# Nanobody replacements against a DUF7674 protein

The target is a DUF7674 domain-containing protein from Dialister.

Target sequence: MDKEEFCSAYVAWFPENEERYREHKREFPHILLHVFSVFAVNIPMAEAYEGKDRAGFEKFCSFVEYAWRKADDEVLNVLDTTVLEGISENLPMWTAFGNCIHEDFRTYINTVLIRQNVMMSDVPPLC

Starting nanobody, numbered sequentially along the chain: QVQLVESGGGLVQAGGSLRLSCAASGRTFSTKMMGWFRRAPGKEREFVATILWNLGYTFYTDSVKGRFTISRDHAKNTVSLQMNSLRPEDTAVYYCAAAERYREIRTPSNYDYWGQGTRVTVSA

All structures and binding effects here are computed predictions, not laboratory measurements.

## T31→I/N54→R/R101→K

In the binder, T31 (CDR1) has no lasting contact, N54 (CDR2) rests on target M120, and R101 (CDR3) forms a salt bridge with target E50 and touches N90. Does T31→I/N54→R/R101→K raise affinity, lower it or leave it alone?

It lowers predicted affinity, so the starting design remains the parent sequence. No reliable binding arrangement emerges to show which replacement is responsible.

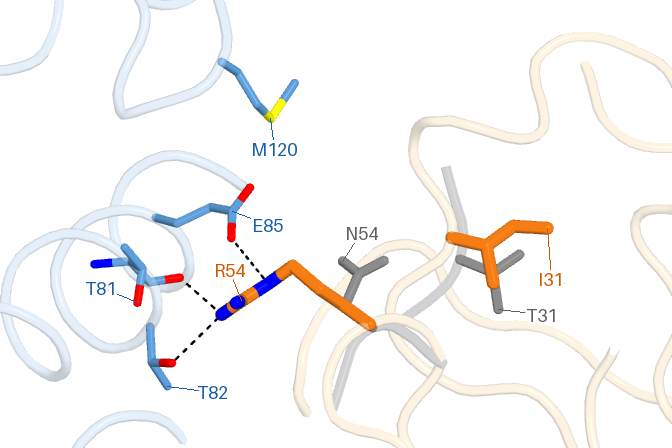
N54→R and T31→I, with old side chains gray, new ones orange, and target T81, T82, E85 and M120 blue. Here and below, any dashes link polar atoms that lie close in one sampled model; some don't hold up in repeat predictions, and the text doesn't count them.

## F59→W

Binder F59, in CDR2, lies against target F28 and F39. Does F59→W bind worse than the parent sequence?

Yes, it is predicted to, and it is dropped. Tryptophan keeps those contacts, reaches target V35 and hydrogen-bonds to E27, but binder E104 loses target R20 and I43. The larger ring may shift CDR3.

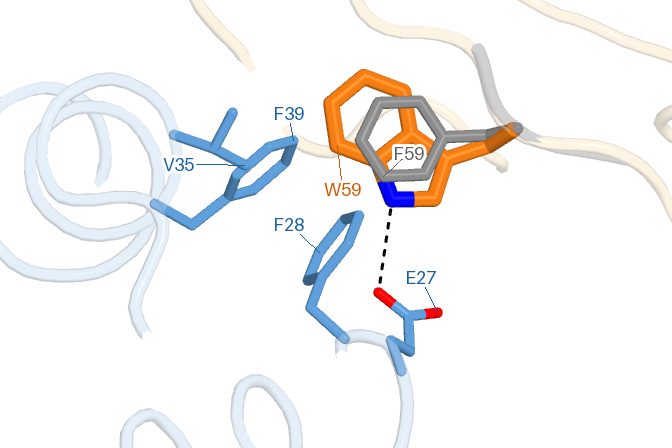
F59→W with target E27, F28, V35 and F39.

## R101→N

How does R101→N look, given that this binder arginine meets target E50 and N90?

Unremarkable: predicted binding is about unchanged, and the parent sequence stays. Asparagine only grazes target E89 and N90, while contacts with target M120, R20 and I43 lapse elsewhere. The salt bridge from position 101 appears dispensable.

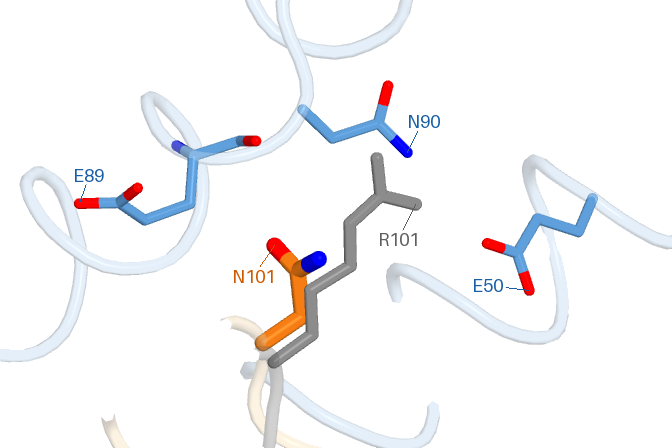
R101→N with target E50, E89 and N90.

## S109→A

Binder S109, in CDR3, makes no consistent contact. Is S109→A helpful, harmful or neutral?

It is predicted to be neutral and is not kept. Alanine also stays clear of the target, which probably explains the indifference.

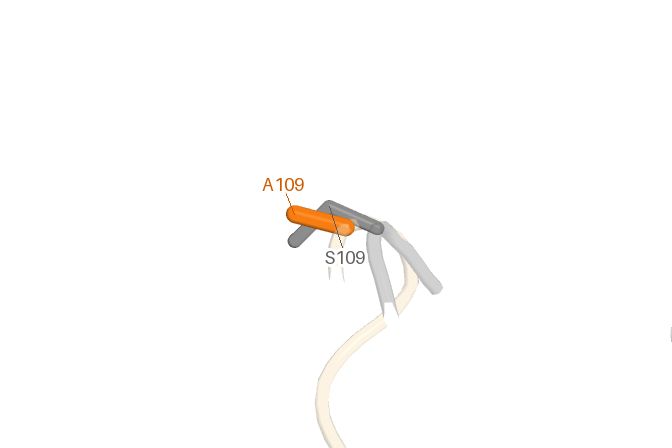
S109→A, with no target residue near enough to draw.

## S30→T/R101→H/Y102→R

Binder S30 (CDR1) brushes target E89, binder R101 meets target E50 and N90, and binder Y102 (CDR3) sits against target V38, N42 and I43. Is S30→T/R101→H/Y102→R worse than the parent sequence?

Yes, far worse in the prediction, and it is discarded. The complex cannot be modelled confidently. Trading an aromatic ring for a charge on a partly nonpolar surface may hurt, though that change is not isolated.

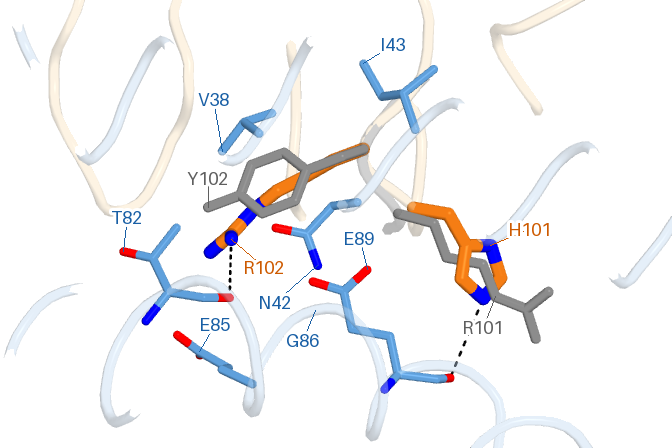
Y102→R and R101→H with target V38, N42, I43, T82, E85, G86 and E89.

## L55→W/Y57→K/R101→L

The binder's CDR2 sets L55 against target H34 and Y57 against target L32 and V35, while its R101 pairs with target E50. How does L55→W/Y57→K/R101→L look?

Very poor: computed binding deteriorates sharply, and the parent sequence stands. With no dependable structure, crowding by tryptophan and a lysine charge beside nonpolar residues are only possible explanations.

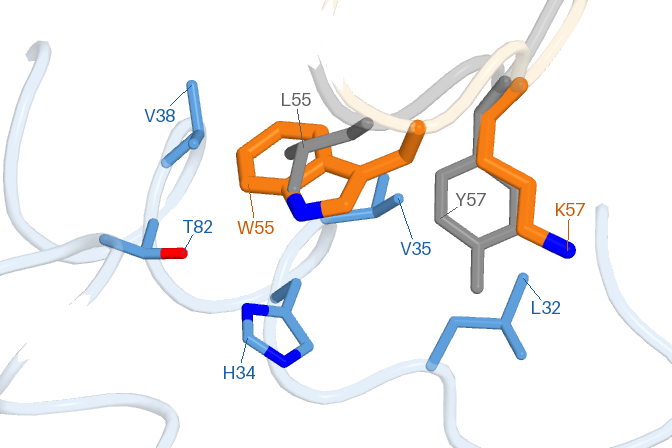
L55→W and Y57→K with target L32, H34, V35, V38 and T82.

## R101→N/R103→V/E104→Y

Binder R101 and R103 both pair with target E50; binder E104 pairs with target R20, touches I43 and lies near the like-charged E47. Does R101→N/R103→V/E104→Y enhance, reduce or preserve affinity?

It greatly reduces predicted affinity and is rejected. The binder's placement becomes uncertain. Since R101→N alone is tolerated, losing the charges at 103 and 104, perhaps along with that at 101, is the likely cost.

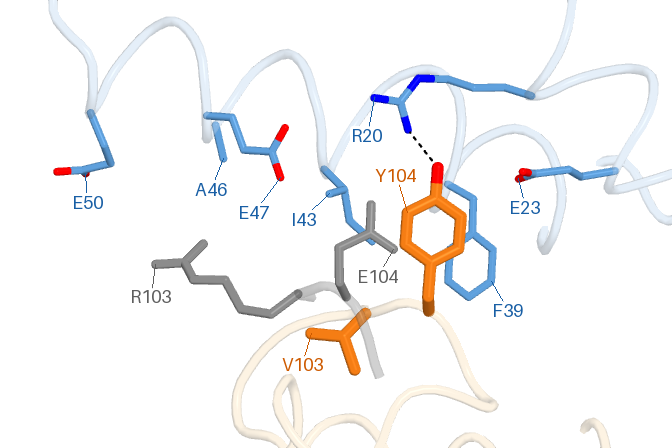
E104→Y and R103→V with target R20, E23, F39, I43, A46, E47 and E50.

## R101→K

R101→K alone changes the binder residue facing target E50 and N90. Is it worse than the parent sequence?

Yes, modelled binding weakens, and the arginine stays. No trustworthy arrangement is found. Charge alone cannot explain this, since lysine keeps it and uncharged asparagine is tolerated.

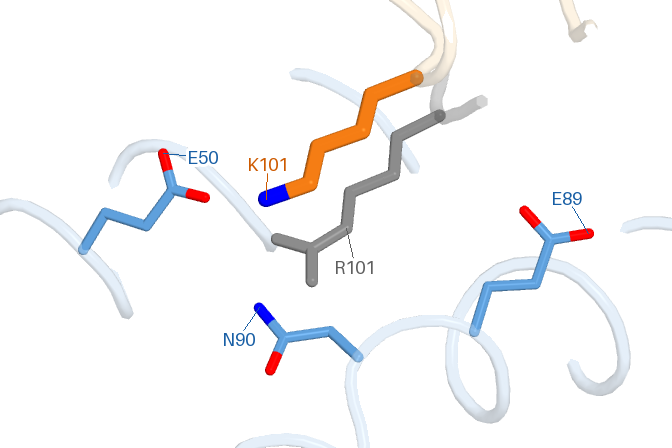
R101→K with target E50, E89 and N90.

## L55→T/Y57→L

Binder L55 leans on target H34, and binder Y57 on target L32 and V35. What is the outlook for L55→T/Y57→L?

Bleak: predicted binding falls steeply, and neither is kept. The new contacts are unresolved, but smaller side chains may cover this patch poorly.

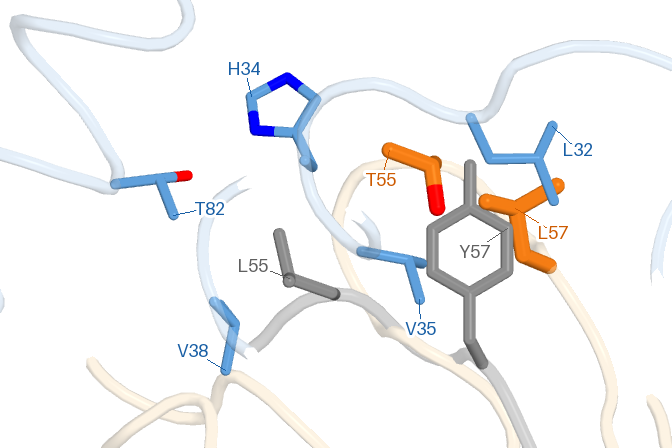
Y57→L and L55→T with target L32, H34, V35, V38 and T82.

## N54→S/Y57→F

Binder N54 touches target M120, and binder Y57 covers target L32 and V35. Is N54→S/Y57→F affinity-enhancing, affinity-reducing or neutral?

Affinity-reducing, by prediction, so the parent sequence holds. The binder finds no convincing position. Losing the tyrosine hydroxyl or the asparagine amide could matter, and this step cannot separate them.

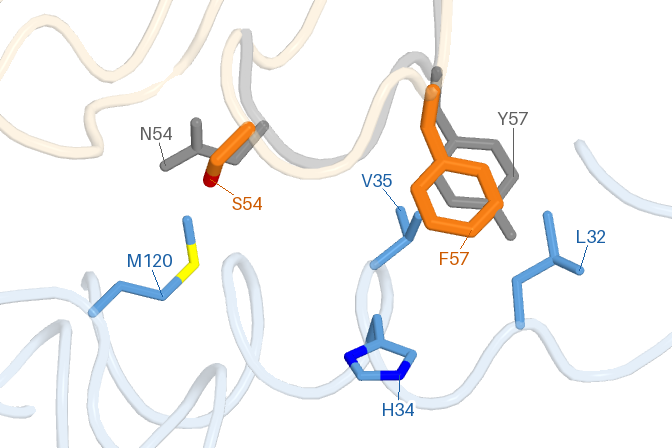
Y57→F and N54→S with target L32, H34, V35 and M120.

## M33→A/F59→W/E100→G

Binder M33 (CDR1) has no regular partner, binder F59 meets target F28 and F39, and binder E100 (CDR3) skims target E89. Does M33→A/F59→W/E100→G bind worse than the parent sequence?

No, it is predicted to bind better and becomes the parent sequence. A33 stays out of contact, G100 still skims the target, and W59 again adds target E27 and V35. Binder R101 moves from target N90 to E89, and binder Y102 gains a backbone hydrogen bond with E89.

F59→W alone is unfavorable, so the gain seems to need one or both companions. Glycine may let CDR3 settle while removing a negative charge near target E89.

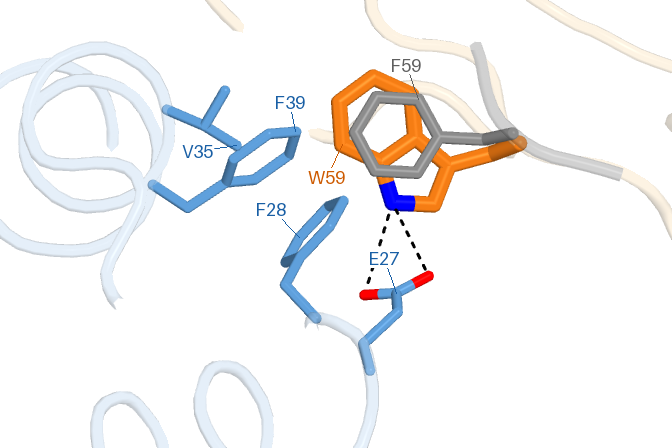
F59→W with target E27, F28, V35 and F39.

## R103→S

Binder R103 forms a salt bridge with target E50. How does R103→S look for binding?

Poor: computed binding declines, and arginine is retained. Serine makes only glancing contact with target I43, so the missing salt bridge probably accounts for the loss.

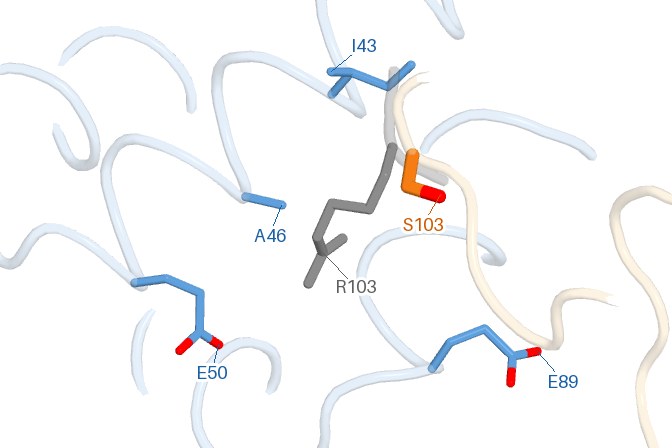
R103→S with target I43, A46, E50 and E89.

## G100→E/R103→K

Binder G100 lightly touches target E89, and binder R103 pairs with target E50. Which way, if any, does G100→E/R103→K move affinity?

Downward in the prediction, leaving the parent sequence unchanged. E100 has no stable contact, K103 merely brushes target I43, and binder R101 regains target N90. Lysine may be too short to reach E50, and the restored glutamate may also cost something.

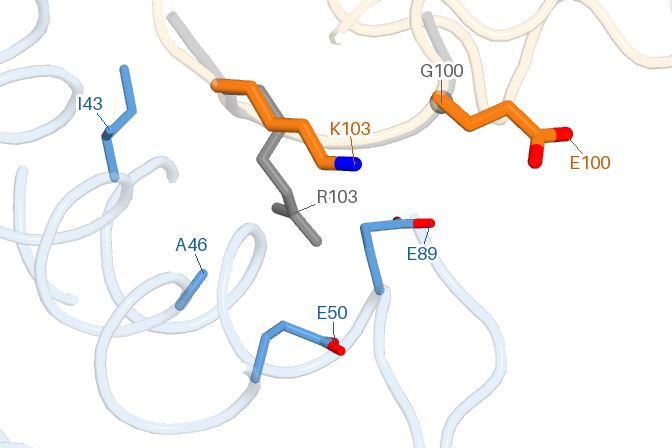
R103→K and G100→E with target I43, A46, E50 and E89.

## N54→R/R101→K

Binder N54 rests on target M120, and binder R101 now on target E89. Is N54→R/R101→K worse than the parent sequence?

No, predicted binding improves, and both carry forward. K101 keeps the E89 contact, while R54 lies along target T81 and hydrogen-bonds to its backbone and to T82. Arginine's reach plausibly helps, though it is not tested alone. The same pair fares worse alongside T31→I in the starting design, suggesting that context matters.

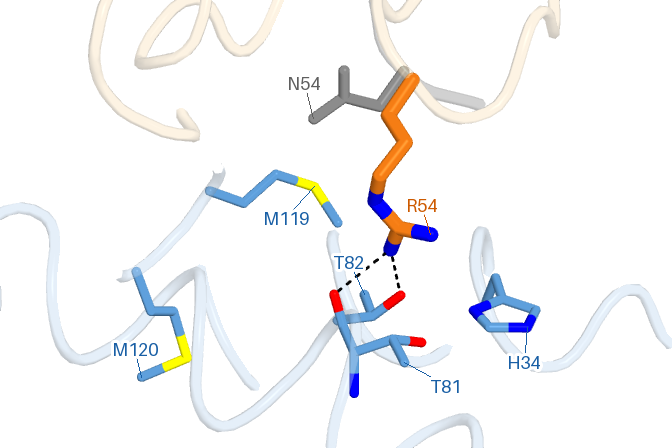
N54→R with target H34, T81, T82, M119 and M120.

## Y57→Q

Binder Y57 lies against target L32 and V35. How does Y57→Q look?

Promising: modelled binding improves, giving a new parent sequence. Glutamine keeps target V35 and exchanges L32 for F28. A flexible, uncharged polar side chain may fit better here, but the contacts do not clearly explain the gain.

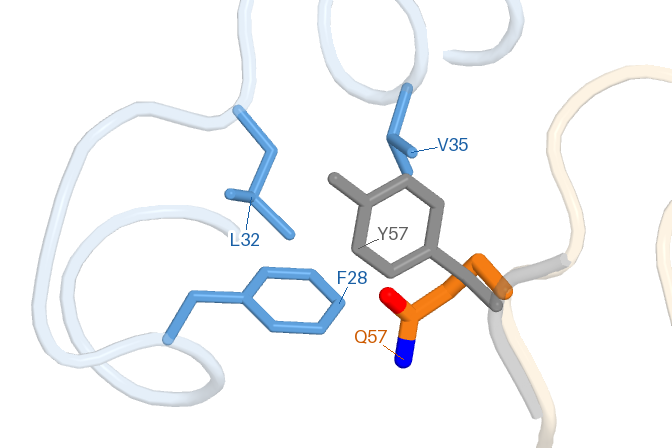
Y57→Q with target F28, L32 and V35.

## R54→N/W59→F/K101→R

Binder R54 engages target T81 and T82, binder W59 meets target E27, F28, V35 and F39, and binder K101 touches target E89. Does R54→N/W59→F/K101→R strengthen, weaken or preserve binding?

Predicted binding is about the same, and the parent sequence stays. N54 only grazes target E85, and F59 loses target V35 and the hydrogen bond to E27. R101 adds a salt bridge with target E50, which may offset those losses.

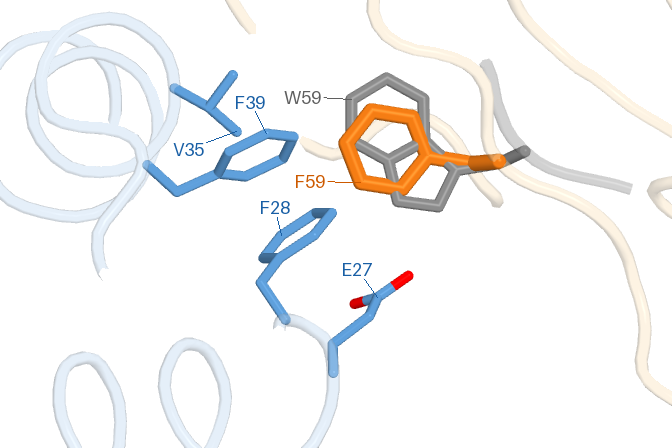
W59→F with target E27, F28, V35 and F39.

## M33→A/N54→R/Y57→Q/F59→W/E100→G/R101→K

The best design carries these replacements and is predicted to bind far better than the start, with a confidently modelled interface.

Final sequence: QVQLVESGGGLVQAGGSLRLSCAASGRTFSTKAMGWFRRAPGKEREFVATILWRLGQTWYTDSVKGRFTISRDHAKNTVSLQMNSLRPEDTAVYYCAAAGKYREIRTPSNYDYWGQGTRVTVSA

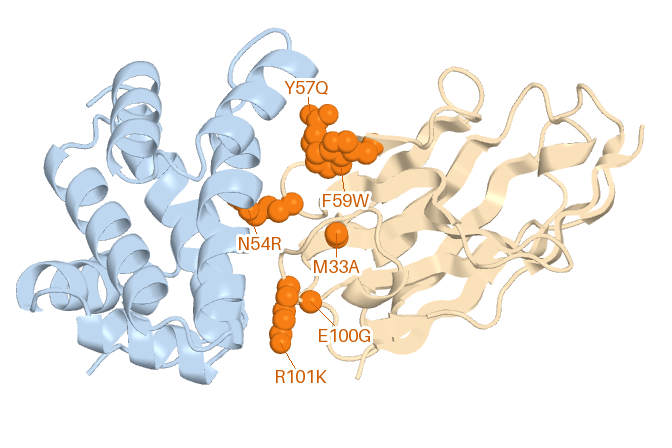
The final complex, with the target pale blue, the binder pale orange, and side chains that differ from the start as orange spheres.

What does this target want from a binder?

The predictions favor positive charges facing its acidic helical residues: binder K32 at target E85, and especially arginine at 103, which bridges to target E50 and E89. Binder E104 supplies the opposite pairing with target R20. Nonpolar and aromatic side chains at binder L55, W59, Y102 and I105 cover target F28, H34, V35, V38 and F39.

They also favor glutamine at binder position 57 and, taken together, small residues at 33 and 100. At 54, 59 and 101, arginine, tryptophan and lysine do about as well as asparagine, phenylalanine and arginine, so these positions are best judged as a set.

The predictions argue against shortening binder R103. On the weaker evidence of combined replacements, they also discourage stripping the charges from 103 and 104, putting a charge at 102, and changing 55 and 57 together.